# Reading a minibinder's interface through its substitutions

The target is a DUF2703 domain-containing protein from bacteria.

Target sequence: MRLEIVWQRLTVGGGTCERCGDTGRSVREAAAELDRQLAPRGIAVRLEEKAVAPFAVAESNRVFLNGRALEDILGAEVLMNGCPSCGELLGAATDCRALRLEGRVYEALPAEFIVRAGLAEAERILAGR

Starting minibinder sequence: QSPDEILEQTFDHAVRKGGFDRKAFERFLDVMNEAAKALPEEEQRKVKEAGERLTERFKELNQ

The predicted pose of the binder on its target:
Amino acid sequence: MRLEIVWQRLTVGGGTCERCGDTGRSVREAAAELDRQLAPRGIAVRLEEKAVAPFAVAESNRVFLNGRALEDILGAEVLMNGCPSCGELLGAATDCRALRLEGRVYEALPAEFIVRAGLAEAERILAGR
Amino acid sequence: QSPDEILEQTFDHAVRKGGFDRKAFERFLDVMNEAAKALPEEEQRKVKEAGERLTERFKELNQ
């Protein structure tokens, strides 16, 4: 059984925006924590860091767990708000994804939400076998 | 949605948010044209043509 984490982020000339940089640290931390908790339960954790082109900026900073969007697993609302860092990368004022969860807006995803979603997906896998 | 449509939507959005100076517009086209190199040839052509139309629109907006 496998937990496949895919994190998508905009890249321009090998760089990414500030939100994505912060999320990247969170995703790597969460993947390590999920592996520590789930390997004893027979679930292998894998992380794929996927670059998306400027044409797909609206899909930047998304996380999927076994193909399920993190926002769907957690019941978070997606909104778009001004992203100065992406604007600098692209040369054009740009909105980026943010998540509303538990009454707060998160532009970079905290590791704890990714761990929470991973554990929920692991329970779904184990229950559905 | 095709890459050329996304290019035009991004331009339109930036115009609504206060527009471009020339340096920002030149960077925008450089970034998008470079990214277009990874697209199929037909899509690259459409992006180039859209960029040419946007260059004319940019000049009109900045008269």

Every structure and every ranking below comes out of a computer model; none of it has been measured.

## 1. p.Ile6Met/p.Lys17Asn/p.Ala36Ile

The starting design is the first incumbent. In it, binder Ile6 and Lys17 sit on helix 1, and Ala36 sits on helix 2. Ile6 and Ala36 both rest against target Phe55, while Lys17 lies along target Ala93. This variant changes all three: Ile6 to methionine, Lys17 to asparagine and Ala36 to isoleucine.

It ranks far worse, so the incumbent stays. The model finds no placement it trusts, which leaves no new contacts to read. One plausible reason is that isoleucine is too bulky for the place alanine fills beside Phe55, but the three substitutions can't be separated.

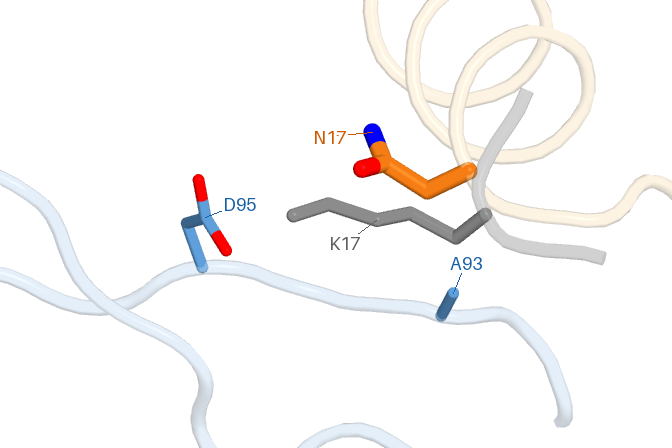
Binder p.Lys17Asn with target Ala93 and Asp95; the old side chain is gray, the new one orange and the target's residues blue. Each close-up shows one of several predicted models, with close polar atoms joined by dashes; only those that persist from model to model count as bonds in the text.

## 2. p.Asp4Ala/p.Asp21Thr

Binder Asp4 is on helix 1, and Asp21 is in the loop that leads to helix 2. Neither makes a lasting contact with the target. The variant replaces them with alanine and threonine, so both positions lose a negative charge.

By the model, this variant is more likely to bind, and it becomes the new incumbent. Ala4 and Thr21 make no lasting target contact either, so the contacts don't explain the gain. Nor can it be assigned to one substitution over the other.

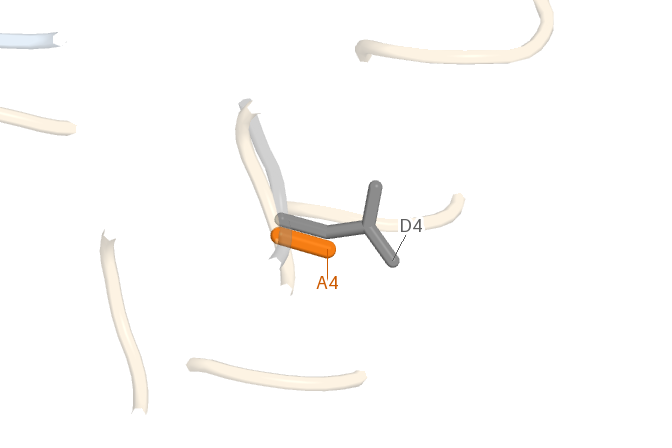
Binder p.Asp4Ala, with no target residue close enough to be drawn.

## 3. p.Arg27Tyr/p.Ala36Tyr

Both positions are on helix 2. In the incumbent, the Arg27 side chain hydrogen-bonds to the backbone of target Glu88 and Leu89 and lies against Gly91. Ala36 sits against target Phe55. Here both become tyrosine.

Predicted binding is weaker, and the incumbent is kept. The binder settles in a different pose, where Tyr27 lies against target Thr11, Gly13 and Gly14, and Tyr36 has only a slight touch on Phe55. Tyrosine is much larger than alanine, so crowding at position 36 may be what shifts the binder, though the loss of Arg27's hydrogen bonds could matter as much.

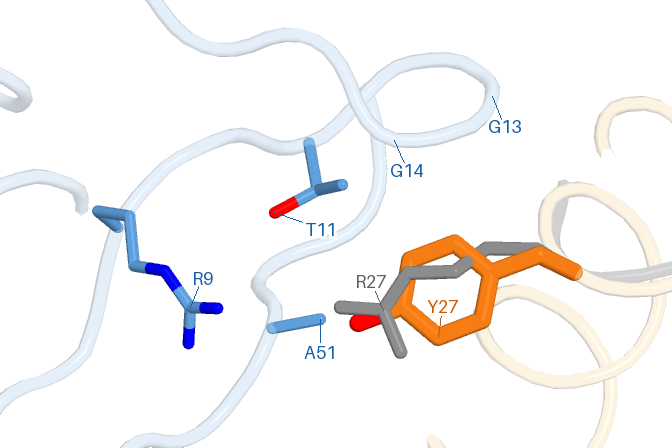
Binder p.Arg27Tyr with target Arg9, Thr11, Gly13, Gly14 and Ala51, the old binder laid onto the new pose.

## 4. p.His13Asn/p.Ala14Leu/p.Arg27Gln

Binder His13, on helix 1, lightly touches target Ala93, Thr94 and Asp95. Its neighbor Ala14 sits against target Ala92. Arg27 again provides the hydrogen bonds to the backbone of Glu88 and Leu89. The variant puts asparagine, leucine and glutamine at these positions.

It is a poorer predicted binder than the incumbent, which stays in place. The pose changes once more. Asn13 now hydrogen-bonds to the backbone of target Glu88 and Leu89, Leu14 moves to Val12, and Gln27 hydrogen-bonds to the backbone of Gly14. The number of polar contacts doesn't look like the problem. Leucine's extra bulk at position 14 may help push the binder out of its earlier pose, but the three substitutions are entangled.

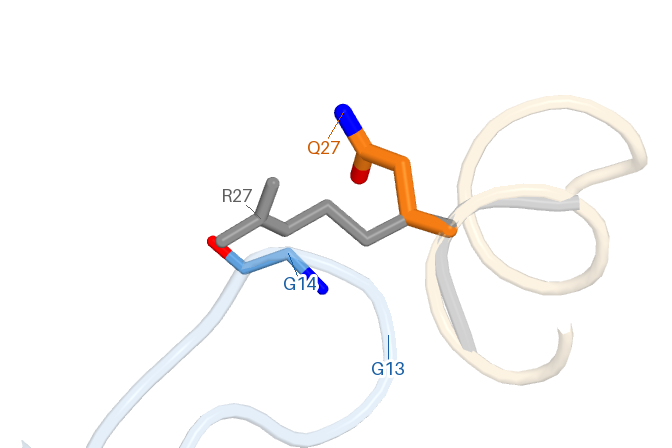
Binder p.Arg27Gln with target Gly13 and Gly14, the old binder laid onto the new pose.

## 5. p.Pro3Trp/p.Ala14Phe/p.Phe25Thr

Binder Pro3, on helix 1, rests on target Phe55, and Ala14 on target Ala92. Phe25, on helix 2, has only a light touch on target Gly91. Tryptophan, phenylalanine and threonine replace them.

The ranking drops a long way, and the incumbent remains. No trustworthy pose comes back, so the new side chains can't be assigned contacts. Phenylalanine is far larger than alanine, and position 14 probably lacks the room for it. The tryptophan or the threonine could equally be at fault.

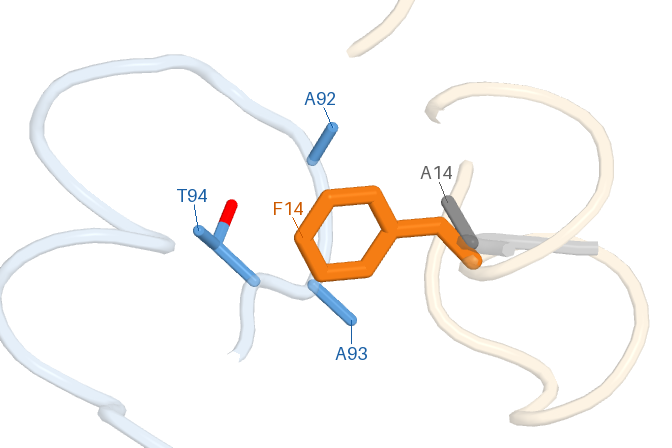
Binder p.Ala14Phe with target Ala92, Ala93 and Thr94, the variant laid onto the earlier design's pose.

## 6. p.Pro3Val/p.Phe28Leu

Pro3 changes again, this time to valine, which removes its contact with target Phe55. Binder Phe28, on helix 2, covers target Gly91 and Ala92, and it becomes leucine.

By the model, this variant is far less likely to bind, so the incumbent is unchanged. Again there is no reliable pose. Leucine is still hydrophobic but has no aromatic ring, so it may cover Gly91 and Ala92 less fully. Because Pro3 changes at the same time, that remains a guess.

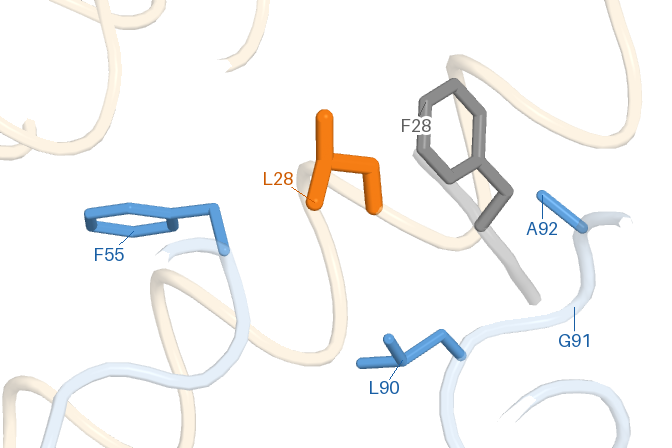
Binder p.Phe28Leu with target Phe55, Leu90, Gly91 and Ala92.

## 7. p.Ile6Pro/p.Phe20Tyr/p.Arg27Tyr

Binder Ile6 rests on target Phe55 from helix 1. Phe20, in the loop between helices 1 and 2, sits against target Ala92. Arg27 holds the backbone of Glu88 and Leu89. The substitutions are proline, tyrosine and tyrosine.

Predicted binding is much weaker, and the incumbent holds. The model can't place this variant with confidence. The likeliest culprit is proline, which tends to disrupt a helix when it falls inside one, although the other two substitutions aren't cleared.

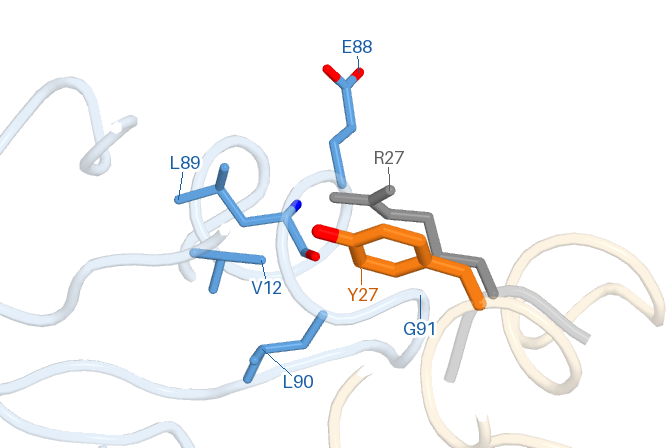
Binder p.Arg27Tyr with target Val12, Glu88, Leu89, Leu90 and Gly91, the variant laid onto the earlier design's pose.

## 8. p.Ala14Met/p.Arg27Asp

Ala14, against target Ala92, becomes methionine. Arg27, with its hydrogen bonds to the backbone of Glu88 and Leu89, becomes aspartate, which reverses the charge.

This variant ranks level with the incumbent, which therefore stays. The pose is a different one: Met14 rests on target Val12, and Asp27 only grazes Gly13 and Gly14. The contacts don't explain why two such different arrangements come out even.

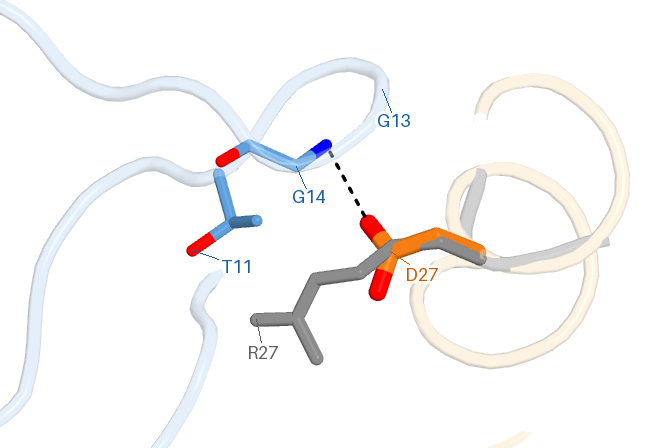
Binder p.Arg27Asp with target Thr11, Gly13 and Gly14, the old binder laid onto the new pose.

## 9. p.His13Asn/p.Arg57Lys

His13 touches target Ala93, Thr94 and Asp95 lightly. Arg57, on helix 3, makes no lasting contact with the target. They become asparagine and lysine.

The model sees no real difference from the incumbent, which is retained. Asn13 loses the light contact, and Lys57 is as uninvolved as Arg57. Meanwhile binder Lys17 gains a salt bridge with target Asp95, a pairing of opposite charges that may make up for what His13 gave.

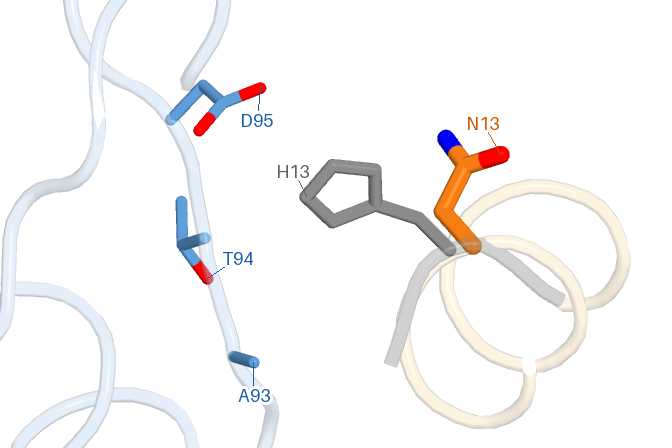
Binder p.His13Asn with target Ala93, Thr94 and Asp95.

## 10. p.Ala24Met

Binder Ala24 is near the start of helix 2, where it has a slight contact with target Gly91. This single substitution gives it a longer, hydrophobic side chain.

Predicted binding is about the same, and the incumbent stays. Met24 has the same slight contact with Gly91, while binder Val31 picks up target Leu90. Glycine has no side chain, so it probably gives methionine little extra to hold.

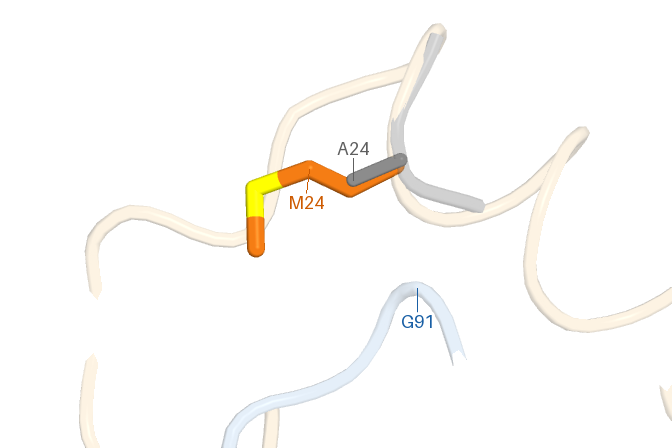
Binder p.Ala24Met with target Gly91.

## 11. p.Ala24Gly/p.Ala35Leu

Ala24 now becomes glycine. Binder Ala35, farther along helix 2, sits against target Pro54 and Phe55, and it becomes leucine.

The variant is a far poorer predicted binder, and the incumbent is kept. No dependable pose emerges. Leucine may be too large for the place Ala35 occupies by Pro54 and Phe55, but glycine also tends to loosen a helix, and this pairing can't tell the two apart.

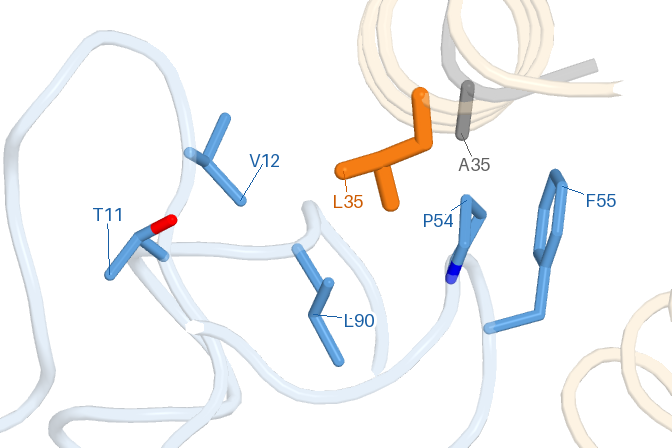
Binder p.Ala35Leu with target Thr11, Val12, Pro54, Phe55 and Leu90.

## 12. p.Ile6Thr/p.Ala35Arg

Ile6, resting on target Phe55, becomes threonine. Ala35, against target Pro54 and Phe55, becomes arginine.

This one ranks far lower, leaving the incumbent as it was. Here too the model offers no pose worth trusting. Both substitutions bring polar groups to a hydrophobic part of the target, which probably suits neither position.

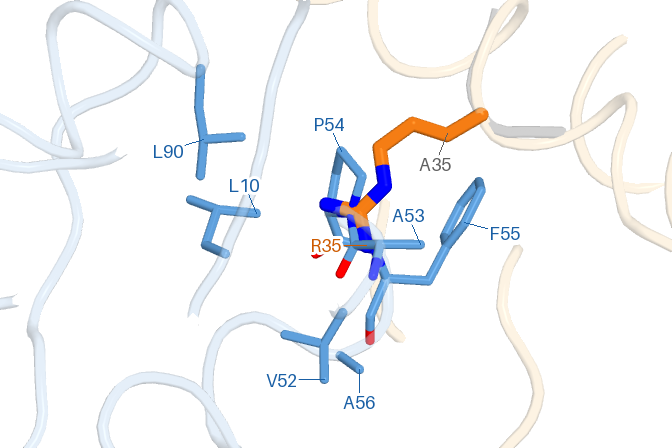
Binder p.Ala35Arg with target Leu10, Val52, Ala53, Pro54, Phe55, Ala56 and Leu90, the variant laid onto the earlier design's pose.

## 13. p.Met32Glu

Binder Met32, on helix 2, sits against target Pro54 and Phe55. Glutamate replaces it, and nothing else changes.

By the model, binding becomes much less likely, and the incumbent stands. The pose shifts, and Glu32 keeps Phe55 but loses Pro54. A negative charge is a poor match for these hydrophobic residues, and since this is the only substitution, the drop belongs to it.

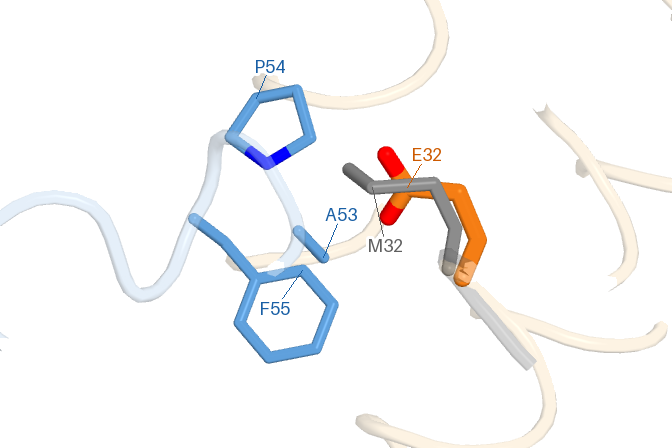
Binder p.Met32Glu with target Ala53, Pro54 and Phe55, the old binder laid onto the new pose.

## 14. p.Ala24Arg/p.Arg27Lys/p.Leu39Tyr

Ala24 has its slight contact with target Gly91, and Arg27 its hydrogen bonds to the backbone of Glu88 and Leu89. Leu39, in the loop after helix 2, rests on target Phe55. They become arginine, lysine and tyrosine.

The variant outranks the incumbent and replaces it. Arg24 forms a salt bridge with target Glu88, hydrogen-bonds to the backbone of Gly87 and lies against Gly91. Lys27 keeps the hydrogen bond to the Glu88 backbone, Tyr39 stays on Phe55, and Val31 reaches Leu90. The new pairing of opposite charges at Glu88 is a likely contributor, but no single substitution can claim the gain.

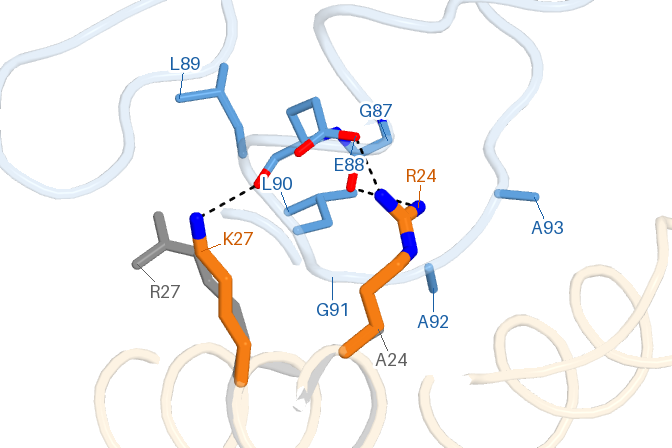
Binder p.Arg27Lys and p.Ala24Arg with target Gly87, Glu88, Leu89, Leu90, Gly91, Ala92 and Ala93.

## 15. p.Thr10Ala/p.Arg24Glu/p.Lys27Phe

Binder Thr10, on helix 1, lightly touches target Ala92. Arg24 and Lys27 hold the Gly87–Glu88 stretch as just described. The substitutions are alanine, glutamate and phenylalanine.

Predicted binding is far weaker, so the incumbent from the previous variant stays. In a changed pose, Ala10 meets target Pro54, Glu24 sits on Gly13, and Phe27 lies against Thr11 and Ala51. Glutamate at position 24 would carry the same charge as target Glu88, so repulsion may drive the binder away, though all three changes arrive together.

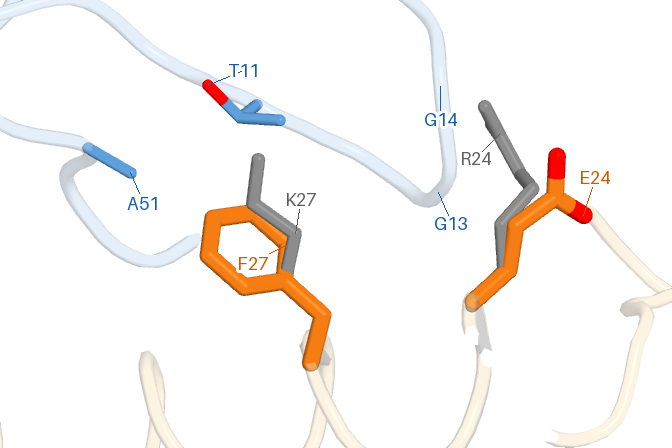
Binder p.Arg24Glu and p.Lys27Phe with target Thr11, Gly13, Gly14 and Ala51, the old binder laid onto the new pose.

## 16. p.Thr10Met

Thr10, with its light touch on target Ala92, becomes methionine in a single substitution.

This variant ranks higher and is the new incumbent. Met10 makes light contacts with target Pro54, Val57 and Leu90. A longer, hydrophobic side chain suits these hydrophobic neighbors, which probably accounts for the gain.

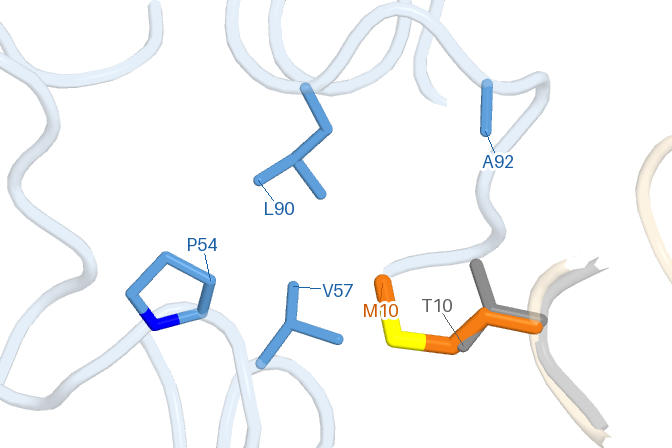
Binder p.Thr10Met with target Pro54, Val57, Leu90 and Ala92.

## 17. p.Met32Phe

Met32, against target Pro54 and Phe55, becomes phenylalanine, again as the only substitution.

The ranking barely moves, and the incumbent stays. Phe32 keeps Pro54 and Phe55 and adds Leu90, while binder Met10 settles more firmly on Val57. Both side chains are large and hydrophobic, which may be why the model treats them as equals, but the contacts don't show why the extra ones add nothing.

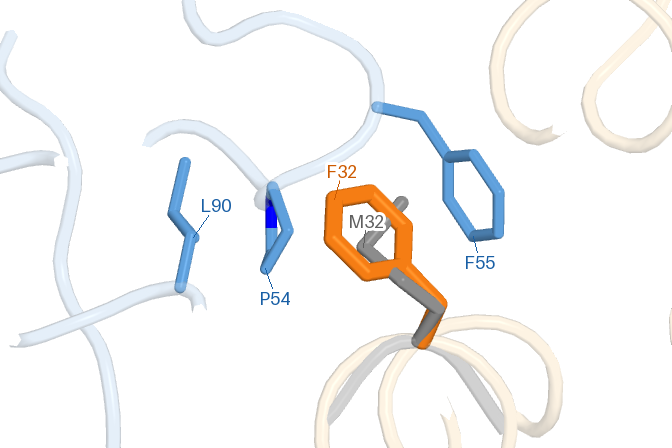
Binder p.Met32Phe with target Pro54, Phe55 and Leu90.

## The final design

The overall best is the variant with p.Thr10Met, which also carries the substitutions at positions 4, 21, 24, 27 and 39. It ranks far better than the starting design, and its modelled interface is confident.

Final minibinder sequence: QSPAEILEQMFDHAVRKGGFTRKRFEKFLDVMNEAAKAYPEEEQRKVKEAGERLTERFKELNQ

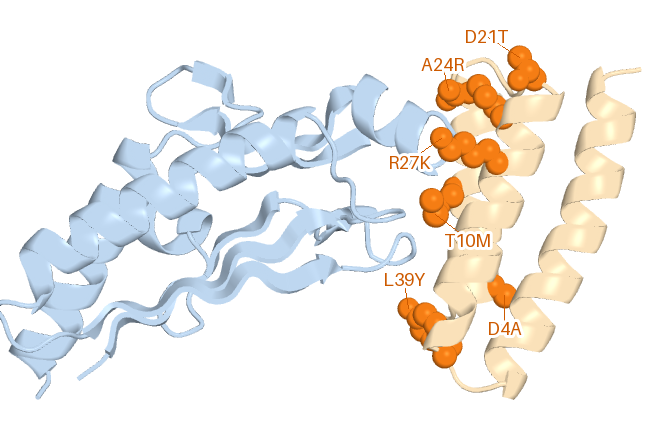
The whole final complex, with the target in pale blue, the binder in pale orange and the side chains that differ from the start as orange spheres.

## What this target wants from a binder

The predictions favor a hydrophobic core around target Pro54 and Phe55. Binder position 32 should be large and hydrophobic: methionine and phenylalanine rank alike, while glutamate alone costs a great deal. Position 10 gains from methionine, also on its own evidence. Pro3 and Ile6 look worth keeping, since every variant that changes them falls far behind, though always with other substitutions present.

Small side chains seem to matter where the helices come close. Alanine is the safest choice at positions 35 and 36, as every larger replacement sits in a lower-ranked variant. At position 14, leucine and phenylalanine appear in losing variants, but methionine comes out level in another pose. Phe20 and Phe28 cover the Gly91–Ala92 stretch and are best left alone, with the same caution about mixed substitutions.

Near target Glu88, positive charge is the better bet. Arginine at position 24 comes with a gain and glutamate with a large loss, each in company. Position 27 holds the backbone there with arginine or lysine, yet aspartate once ranks level in a shifted pose, so that need is likely, not settled. On helix 1, Lys17 is well placed for target Asp95, while His13 seems more negotiable.

What to avoid, then, is charge against Pro54 and Phe55, bulk at the alanine positions, negative charge facing Glu88, and proline within helix 1 at position 6.